# Substitutions in an antibody Fv against a Pop8-like protein

The starting design was an antibody Fv modelled with its CDR-H3 loop lying across a helix of the target and the loops beside it. The target was a ribonucleases P/MRP subunit Pop8-like domain-containing protein from Entelegynae. All structures and binding effects described here were computed, and none was measured in the laboratory.

Target sequence: MSEVYYTDNYYMDIRLDFGEQYGQTEIPMDVKKFKYAVFLALKTLHGDMGCSIPVDIFKYREKDRRAIIRIPSKQVTKVWSALTLFSLYDDLECTFKVYKATPVLSCLNLNSTMYNHKEQDKCMEE

Starting design: VH: QVQLVQSGAEVKKPGASVKVSCKASGYTFTVFAIHWVRQAPGQGLEWMGYIKTENGETKYNEKFKGKATMTSDTSASTAYMELSSLRSDDTAVYYCARLPSKWYSSRAYWGQGTTVTVSS VL: DIVMTQSPSTLSASVGDRVTITCKASQSVDNYLAWYQQKPGKAPKLLISDAKYLRSGVPSRFSGSGSGTEFTLTISSLQPDDFATYFCQQYEDDSATFGQGTKLEIK

In silico complex, binder last:
């Protein structure tokens, strides 16, 4: 039974971009720092109540700071707005890009070029 | 731009105390800890401790427990370090700094340093 | 306590030389290591963070490598501006422990 897709969690495909003025500069951001950036976004917009929103980093690609995060379904609007409004990380101008938000993980395009896998899942609905 | 501006040089007698200030600007003061680092003449850098400016939580290098007291004033965006019972071997340059952490920042910003000279 | 040990303590070199400075940790610090340059009378300047990431405005002749307990700072072709003292600093734990420094002098 696939009803689990709609009960508790949403998955968001996101990326953290830095301004073009930093173009040649490497910006180190392991998964710990990336998770903290998401937490800081929530705290910045929603204060201490934002800090209580559980966020799991489901998959993270350090090279381009692209992640699949898992959040409670009831909190999607709050998380999306916090990410969208977040503009400053570690004194660097930045922007979160939200590519997709879905209750169904299989609807996300999970790119794994390291293993030569070609995976293209179709969502049963939007 | 991020700046840490420290108070000026101090000349003190043995047994006195000194309070060095570190005024921060260009960032949200409560997001980052302020570290204090000592450098005696001709010597290396020696970590003294930090203060978390959000809540006043401190951690001291064991060598400086009882010697140094770190505080902050959030409304003034200023951190302080007080040295008590000064001795001639406390003569050094004292820096405040934001340092890299594994959890968040990979950047560093240093104050210009405050020379404290202890002589009779 | 994590102890950081640098070698050599003093290094004499000529302009154009390739220079290597080593920093050893008493226990693993993963990749949480910074390299600083300090000139007399000045505050330290961050060159490299997270073992290998070159900071903005630092010349590309500087590079860092290593992980765990052994780290290396390399200057590929020494320039006159590079004569200074270099420090490593770990930040794997809450303490910011520094190595004792390596003074790079003109031969």
């Amino acid at each position: 039974m696939s009803e689990v897709y709609y009960t508790d969690n949403y998955y968001m495909d996101i990326r953290l971009d830095f301004g073009e003025q930093y173009g040649q500069t490497e910006i180190p951001m392991d998964v710990k720092k990336f998770k903290y950036a998401v937490f800081l976004a929530l705290k910045t917009l929603h204060g201490d109540m934002g800090c209580s929103i559980p966020v799991d980093i489901f998959k993270y690609r350090e090279k381009d700071r692209r992640a699949i995060i898992r959040i409670p379904s009831k909190q999607v609007t709050k998380v999306w707005s916090a990410l969208t409004l977040f503009s400053l990380y570690d004194d660097l101008e930045c922007t979160f890009k939200v590519y997709k938000a879905t209750p169904v993980l299989s609807c996300l395009n999970l790119n794994s070029t390291m293993y030569n896998h070609k995976e293209q899942d179709k969502c049963m609905e939007e | 731009q991020v700046q840490l501006v420290q108070s000026g040089a101090e000349v003190k007698k043995p047994g006195a105390s000194v309070k060095v200030s570190c005024k921060a600007s260009g960032y949200t003061f409560t997001v980052f800890a302020i570290h204090w680092v000592r450098q005696a003449p001709g010597q290396g850098l020696e970590w003294m401790g930090y203060i978390k400016t959000e809540n006043g939580e401190t951690k001291y290098n064991e060598k400086f427990k009882g010697k140094a007291t770190m505080t902050s004033d959030t409304s003034a965006s200023t951190a302080y370090m007080e040295l008590s019972s000064l001795r001639s071997d406390d003569t050094a340059v004292y820096y405040c700094a934001r340092l890299p952490s594994k959890w968040y920042s990979s950047r560093a910003y240093w104050g210009q340093g405050t020379t404290v000279t202890v002589s009779s | 306590d994590i102890v950081m040990t640098q070698s050599p303590s003093t290094l004499s070199a000529s302009v154009g030389d390739r220079v290597t400075i080593t920093c050893k940790a008493s226990q693993s610090v993963d990749n949480y290591l910074a390299w600083y340059q300090q000139k007399p009378g000045k505050a330290p300047k961050l060159l490299i963070s997270d073992a290998k990431y070159l900071r903005s405005g630092v010349p590309s002749r500087f590079s860092g490598s290593g992980s765990g307990t052994e780290f290396t700072l390399t200057i590929s072709s020494l320039q006159p501006d590079d004569f200074a003292t270099y420090f490593c600093q770990q930040y794997e734990d809450d303490s910011a422990t520094f190595g004792q420094g390596t003074k790079l002098e003109i031969k």

Residues are numbered sequentially along each chain, without an antibody numbering scheme. At the centre of the interface, VH Y104 lay against target Y36 and L40 on the helix and target Y89 and D90 in an acidic loop. VH R98 formed salt bridges with target D90 and D91, while VH S105, S106 and R107 also gathered around that D90. Along the helix, VH W103 rested on target K32 and VH E54 paired with target K43. On the flank, VL D50 paired with target K33, VL Y32 hydrogen-bonded to target D30, and VL Y53 covered target E26 and P28.

## 1. VH V31R and K102A

The first mutant combined VH V31R in CDR-H1 with VH K102A in CDR-H3, and its predicted affinity was higher than that of the start. The valine had made no lasting contact, whereas the arginine just reached target L40, T44, L88 and E126. The lysine had sat close to the like charge of target K32; the alanine shed that charge and made a backbone hydrogen bond to target K33. VH R107 also gained a salt bridge to target D90, although VH S106 lost its backbone bond there.

Longer reach and reduced repulsion were both plausible explanations, but their contributions could not be separated. Both substitutions entered the running best.

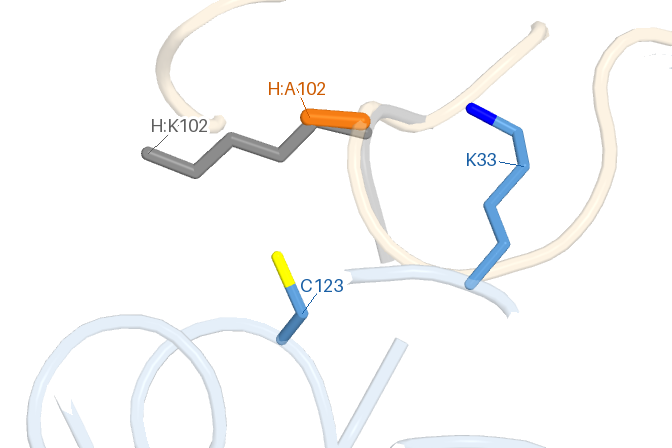
VH K102A near target K33 and C123, with the old binder laid onto the new pose, the old side chain gray, the new one orange and target residues blue. Here and below, any dashes link polar atoms that lie close in one sampled model; the description keeps to bonds found in a majority of the models.

## 2. VH W103D

VH W103D, in CDR-H3, left predicted affinity about the same. The aspartate lay against target K32 as the tryptophan had, with no salt bridge despite the opposite charges. The large indole ring therefore seemed dispensable. The running best kept its tryptophan.

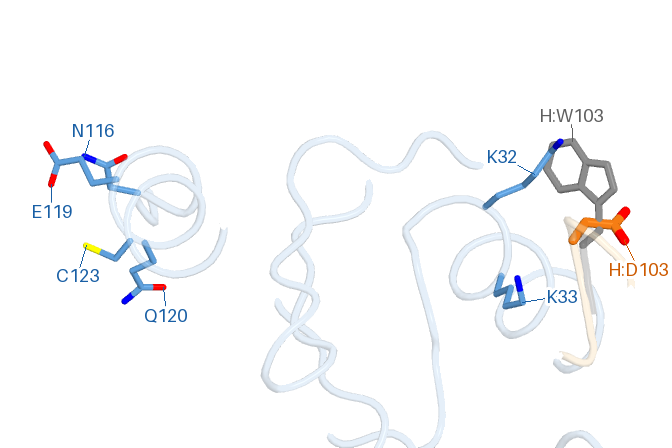
VH W103D with target K32, K33 and nearby residues including E119 and Q120.

## 3. VH A102Q and W103I

With VH A102Q and W103I together, the Fv was about as likely to bind as the running best, by the model. The glutamine kept the backbone bond to target K33 and also lay along target K32, hydrogen-bonding to it. The isoleucine leaned on target Y36 in place of K32. These contacts brought no net advantage, and neither substitution was retained.

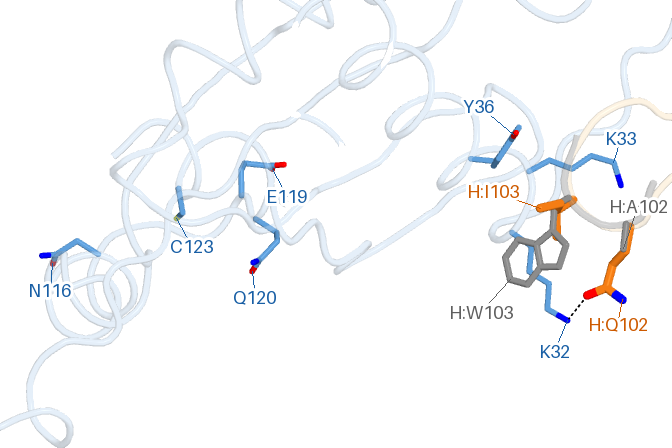
VH A102Q and W103I with target residues including K32, K33 and Y36.

## 4. VH Y104V

The CDR-H3 substitution VH Y104V was predicted to diminish binding greatly. The tyrosine had spanned target Y36, L40, Y89 and D90 and hydrogen-bonded to the backbone of that aspartate. Valine kept the backbone bond to target Y89, but its side chain met only target Y36 and E126. The salt bridge from VH R107 to target D90 also disappeared. A short, branched side chain probably could not fill the space between helix and loop, and the tyrosine stayed.

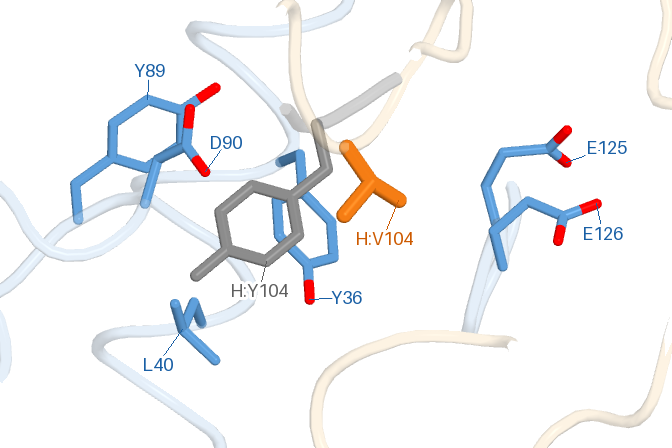
VH Y104V with target Y36, L40, Y89, D90, E125 and E126.

## 5. VH S105G and VL S49T

Pairing VH S105G in CDR-H3 with VL S49T in the framework made no appreciable difference to expected affinity. Glycine gave up the serine's hydrogen bond to target D90 and bonded through its backbone to target Y89, a contact that VH Y104 lost. VH S101 and S106 gained backbone bonds to target K33 and D90, respectively, so the loop may have compensated by rearranging. VL residue 49 only grazed target P28 in either form. The running best was unchanged.

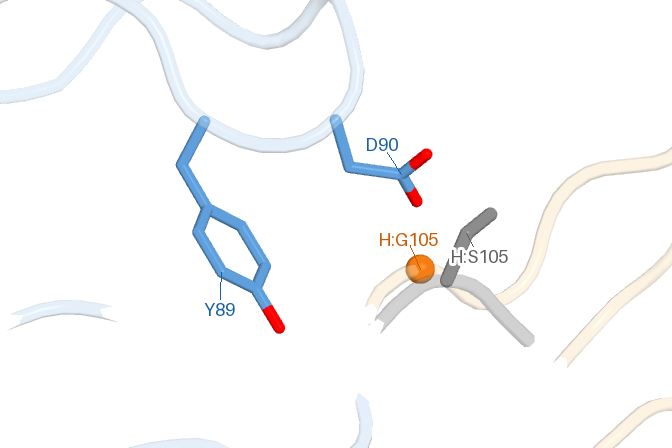
VH S105G beside target Y89 and D90.

## 6. VH F32H

VH F32H, in CDR-H1, was expected to enhance affinity. Phenylalanine had only brushed target D90 and E126, whereas histidine settled against target D90, with no contacts changing elsewhere. A ring bearing polar groups probably suited this acidic loop better than a purely hydrocarbon one. This mutant became the running best.

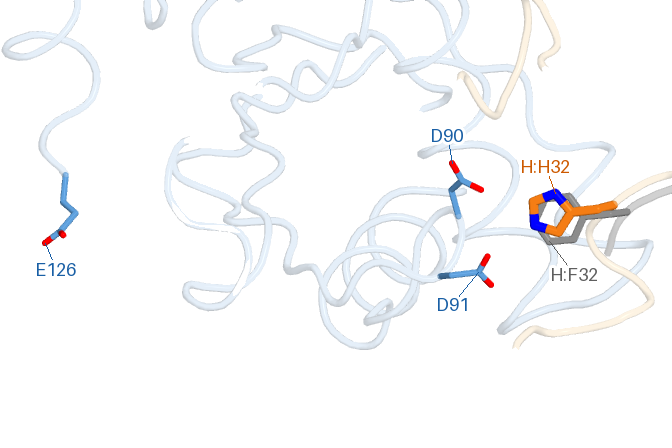
VH F32H with target D90, D91 and E126.

## 7. VH S106K

The mutant carrying VH S106K in CDR-H3 was far less likely to bind, by the model. In the running best, the serine made only glancing contact with target P28, K33 and D90. The mutant could not be placed reliably on the target, so its contacts offered no explanation. Crowding by the long lysine, perhaps with repulsion from target K33, was one possibility. Serine was kept.

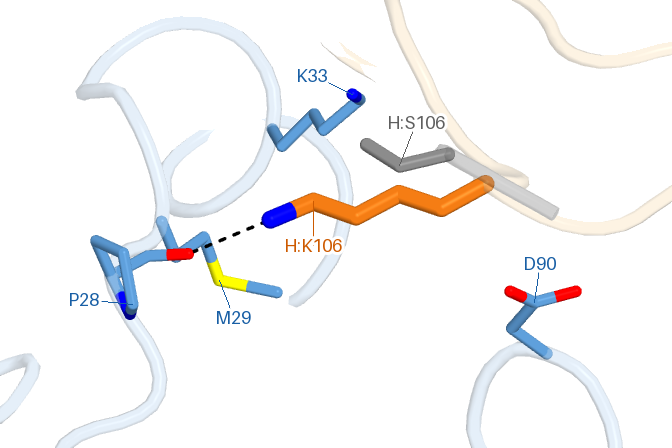
VH S106K with target P28, M29, K33 and D90.

## 8. VH S105L and S106E

VH S105L and S106E were introduced together, and predicted affinity was much lower. Locally, the new contacts looked reasonable: leucine traded the hydrogen bond to target D90 for hydrophobic contact with target F18, I27, M29 and L92, and glutamate formed a salt bridge with target K33.

Elsewhere, however, VH E54 lost its salt bridge to target K43, VH A102 lost its backbone bond to target K33, and VH R31 left target T44, to which it had by then been hydrogen-bonded, for the backbone of target D90. The larger side chains may have shifted the Fv on the helix, although neither could be blamed individually. Both were dropped.

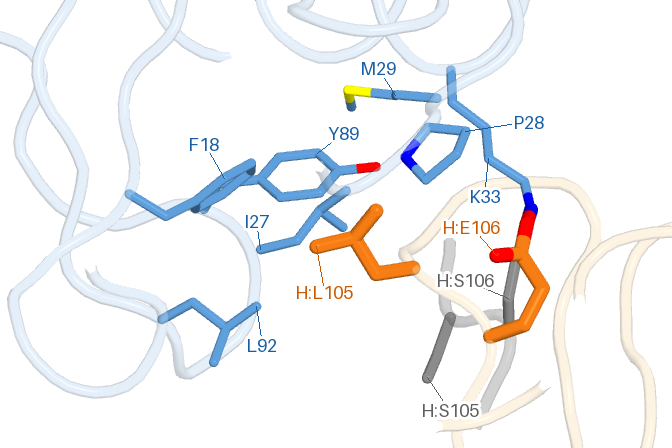
VH S105L and S106E, with the old binder laid onto the new pose, among target residues including F18, I27, M29, K33 and L92.

## 9. VH T28I

In CDR-H1, VH T28I was predicted to boost binding. Threonine had skimmed target L88 and D91, while isoleucine made firm contact with target L88. The hydrophobic match was a likely reason for the gain, though CDR-H3 adjusted too: VH S106 regained its backbone bond to target D90, and VH R107 lost its polar links to that residue and its contact with target L92. The substitution joined the running best.

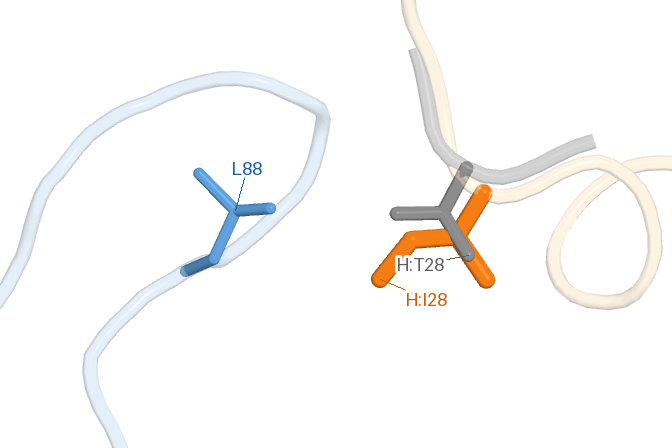
VH T28I beside target L88.

## 10. VH R31N

VH R31N was expected to reduce affinity. In the running best, this CDR-H1 arginine lay along target L40 and hydrogen-bonded to target T44 and the backbone of target L88. Asparagine held no persistent contact, presumably because it was too short to reach those partners. The arginine remained.

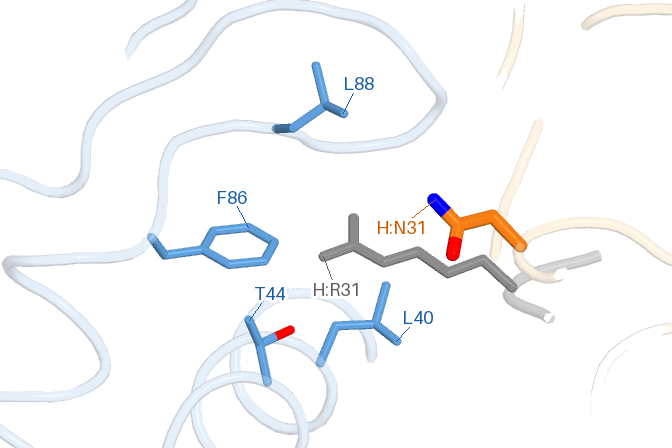
VH R31N with target L40, T44, F86 and L88.

## 11. VH H32Y

Predicted affinity was essentially unchanged by VH H32Y. Where histidine had rested against target D90, tyrosine hydrogen-bonded to it, and VH R107 gained contact with target D91. Taken with the earlier phenylalanine comparison, this suggested that either polar ring served at this position. The running best retained histidine.

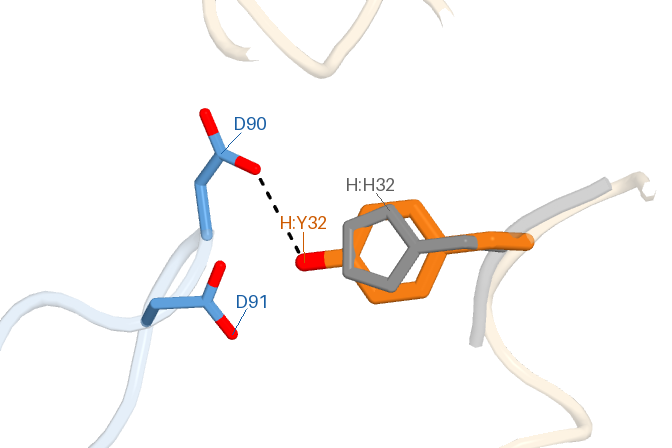
VH H32Y beside target D90 and D91.

## 12. VH R31K

VH R31K made the Fv less likely to bind, by the model. Lysine preserved the charge but maintained none of the arginine's contacts with target L40, T44 and L88. New polar links from VH H32 and R107 to the target's acidic loop evidently did not compensate. The position seemed to need the guanidinium group, which can donate hydrogen bonds in several directions, and arginine was again kept.

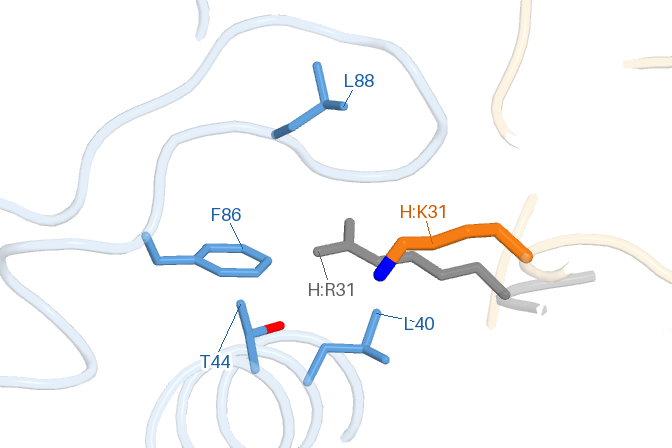
VH R31K with target L40, T44, F86 and L88.

## 13. VH Y104R

With VH Y104R, predicted affinity was far lower. Arginine retained the contact with target Y36 and the backbone bond to target Y89, but its side chain left target L40, Y89 and D90 for target E126 and the backbone of target E125. VH R107 also lost a salt bridge to target D91. Like valine, arginine apparently could not replace a broad aromatic ring between helix and loop, so the substitution was not carried forward.

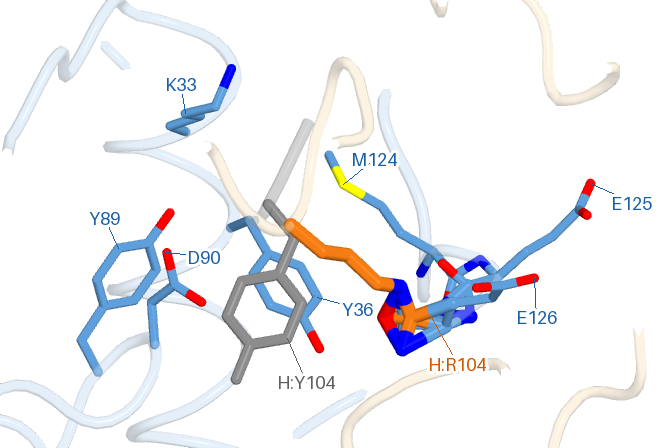
VH Y104R with target residues including Y36, Y89, D90, E125 and E126.

## 14. VH W103E

VH W103E was predicted to leave binding much as it was. Tryptophan had by now been touching target K32 and Y36, and glutamate kept only the K32 contact. As with aspartate, an acid beside this lysine produced neither a salt bridge nor a gain. The running best stayed as it stood.

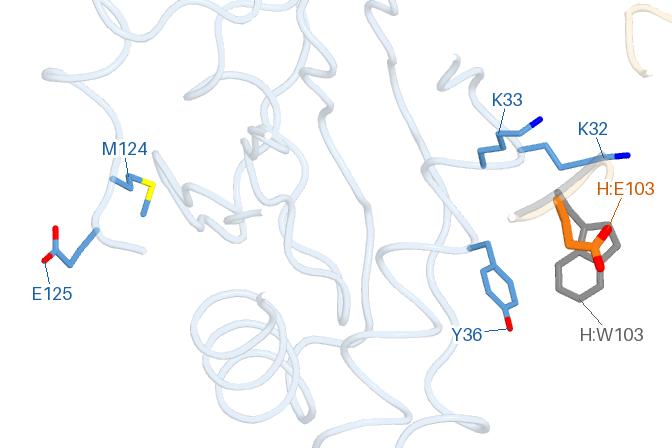
VH W103E with target K32, K33, Y36, M124 and E125.

## The overall best design

The highest-ranked variant was mutant 9, carrying VH T28I, V31R, F32H and K102A with an unchanged VL. Its predicted affinity was much higher than that of the start, and its interface was modelled with confidence.

Final design: VH: QVQLVQSGAEVKKPGASVKVSCKASGYIFTRHAIHWVRQAPGQGLEWMGYIKTENGETKYNEKFKGKATMTSDTSASTAYMELSSLRSDDTAVYYCARLPSAWYSSRAYWGQGTTVTVSS VL: DIVMTQSPSTLSASVGDRVTITCKASQSVDNYLAWYQQKPGKAPKLLISDAKYLRSGVPSRFSGSGSGTEFTLTISSLQPDDFATYFCQQYEDDSATFGQGTKLEIK

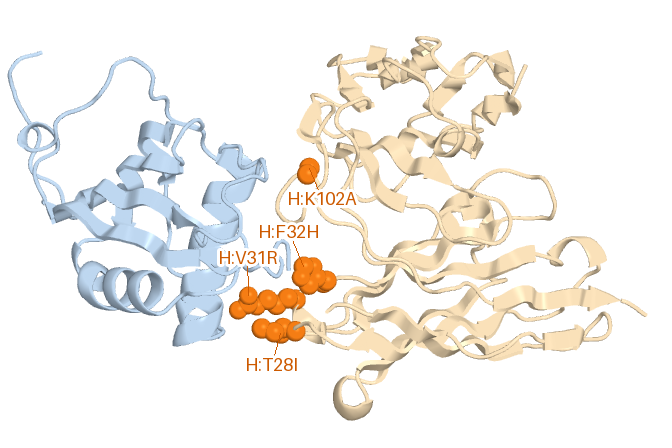
The whole final complex, with the target pale blue, the binder pale orange and the side chains that differ from the start as orange spheres.

## What this target wants from a binder

The predictions favored tyrosine at VH 104, bridging target Y36 and L40 on the helix and target Y89 and D90 in the loop. In CDR-H1, they favored a hydrophobic side chain at VH 28 against target L88, arginine at VH 31 reaching target T44 and the L88 backbone, and a polar ring, histidine or tyrosine, at VH 32 beside target D90. Salt bridges from VH R98, VH E54 and VL D50 framed the site, although no substitution tested them.

VH 103 tolerated aromatic, aliphatic and acidic side chains. Neutral residues at VH 102 and small ones at VH 105 appeared suitable, but those positions were changed only in double mutants. The predictions argued against valine or arginine at VH 104, asparagine or lysine at VH 31, and long side chains in the VH 105–106 segment, where attractive local contacts could come at the expense of those along the target helix.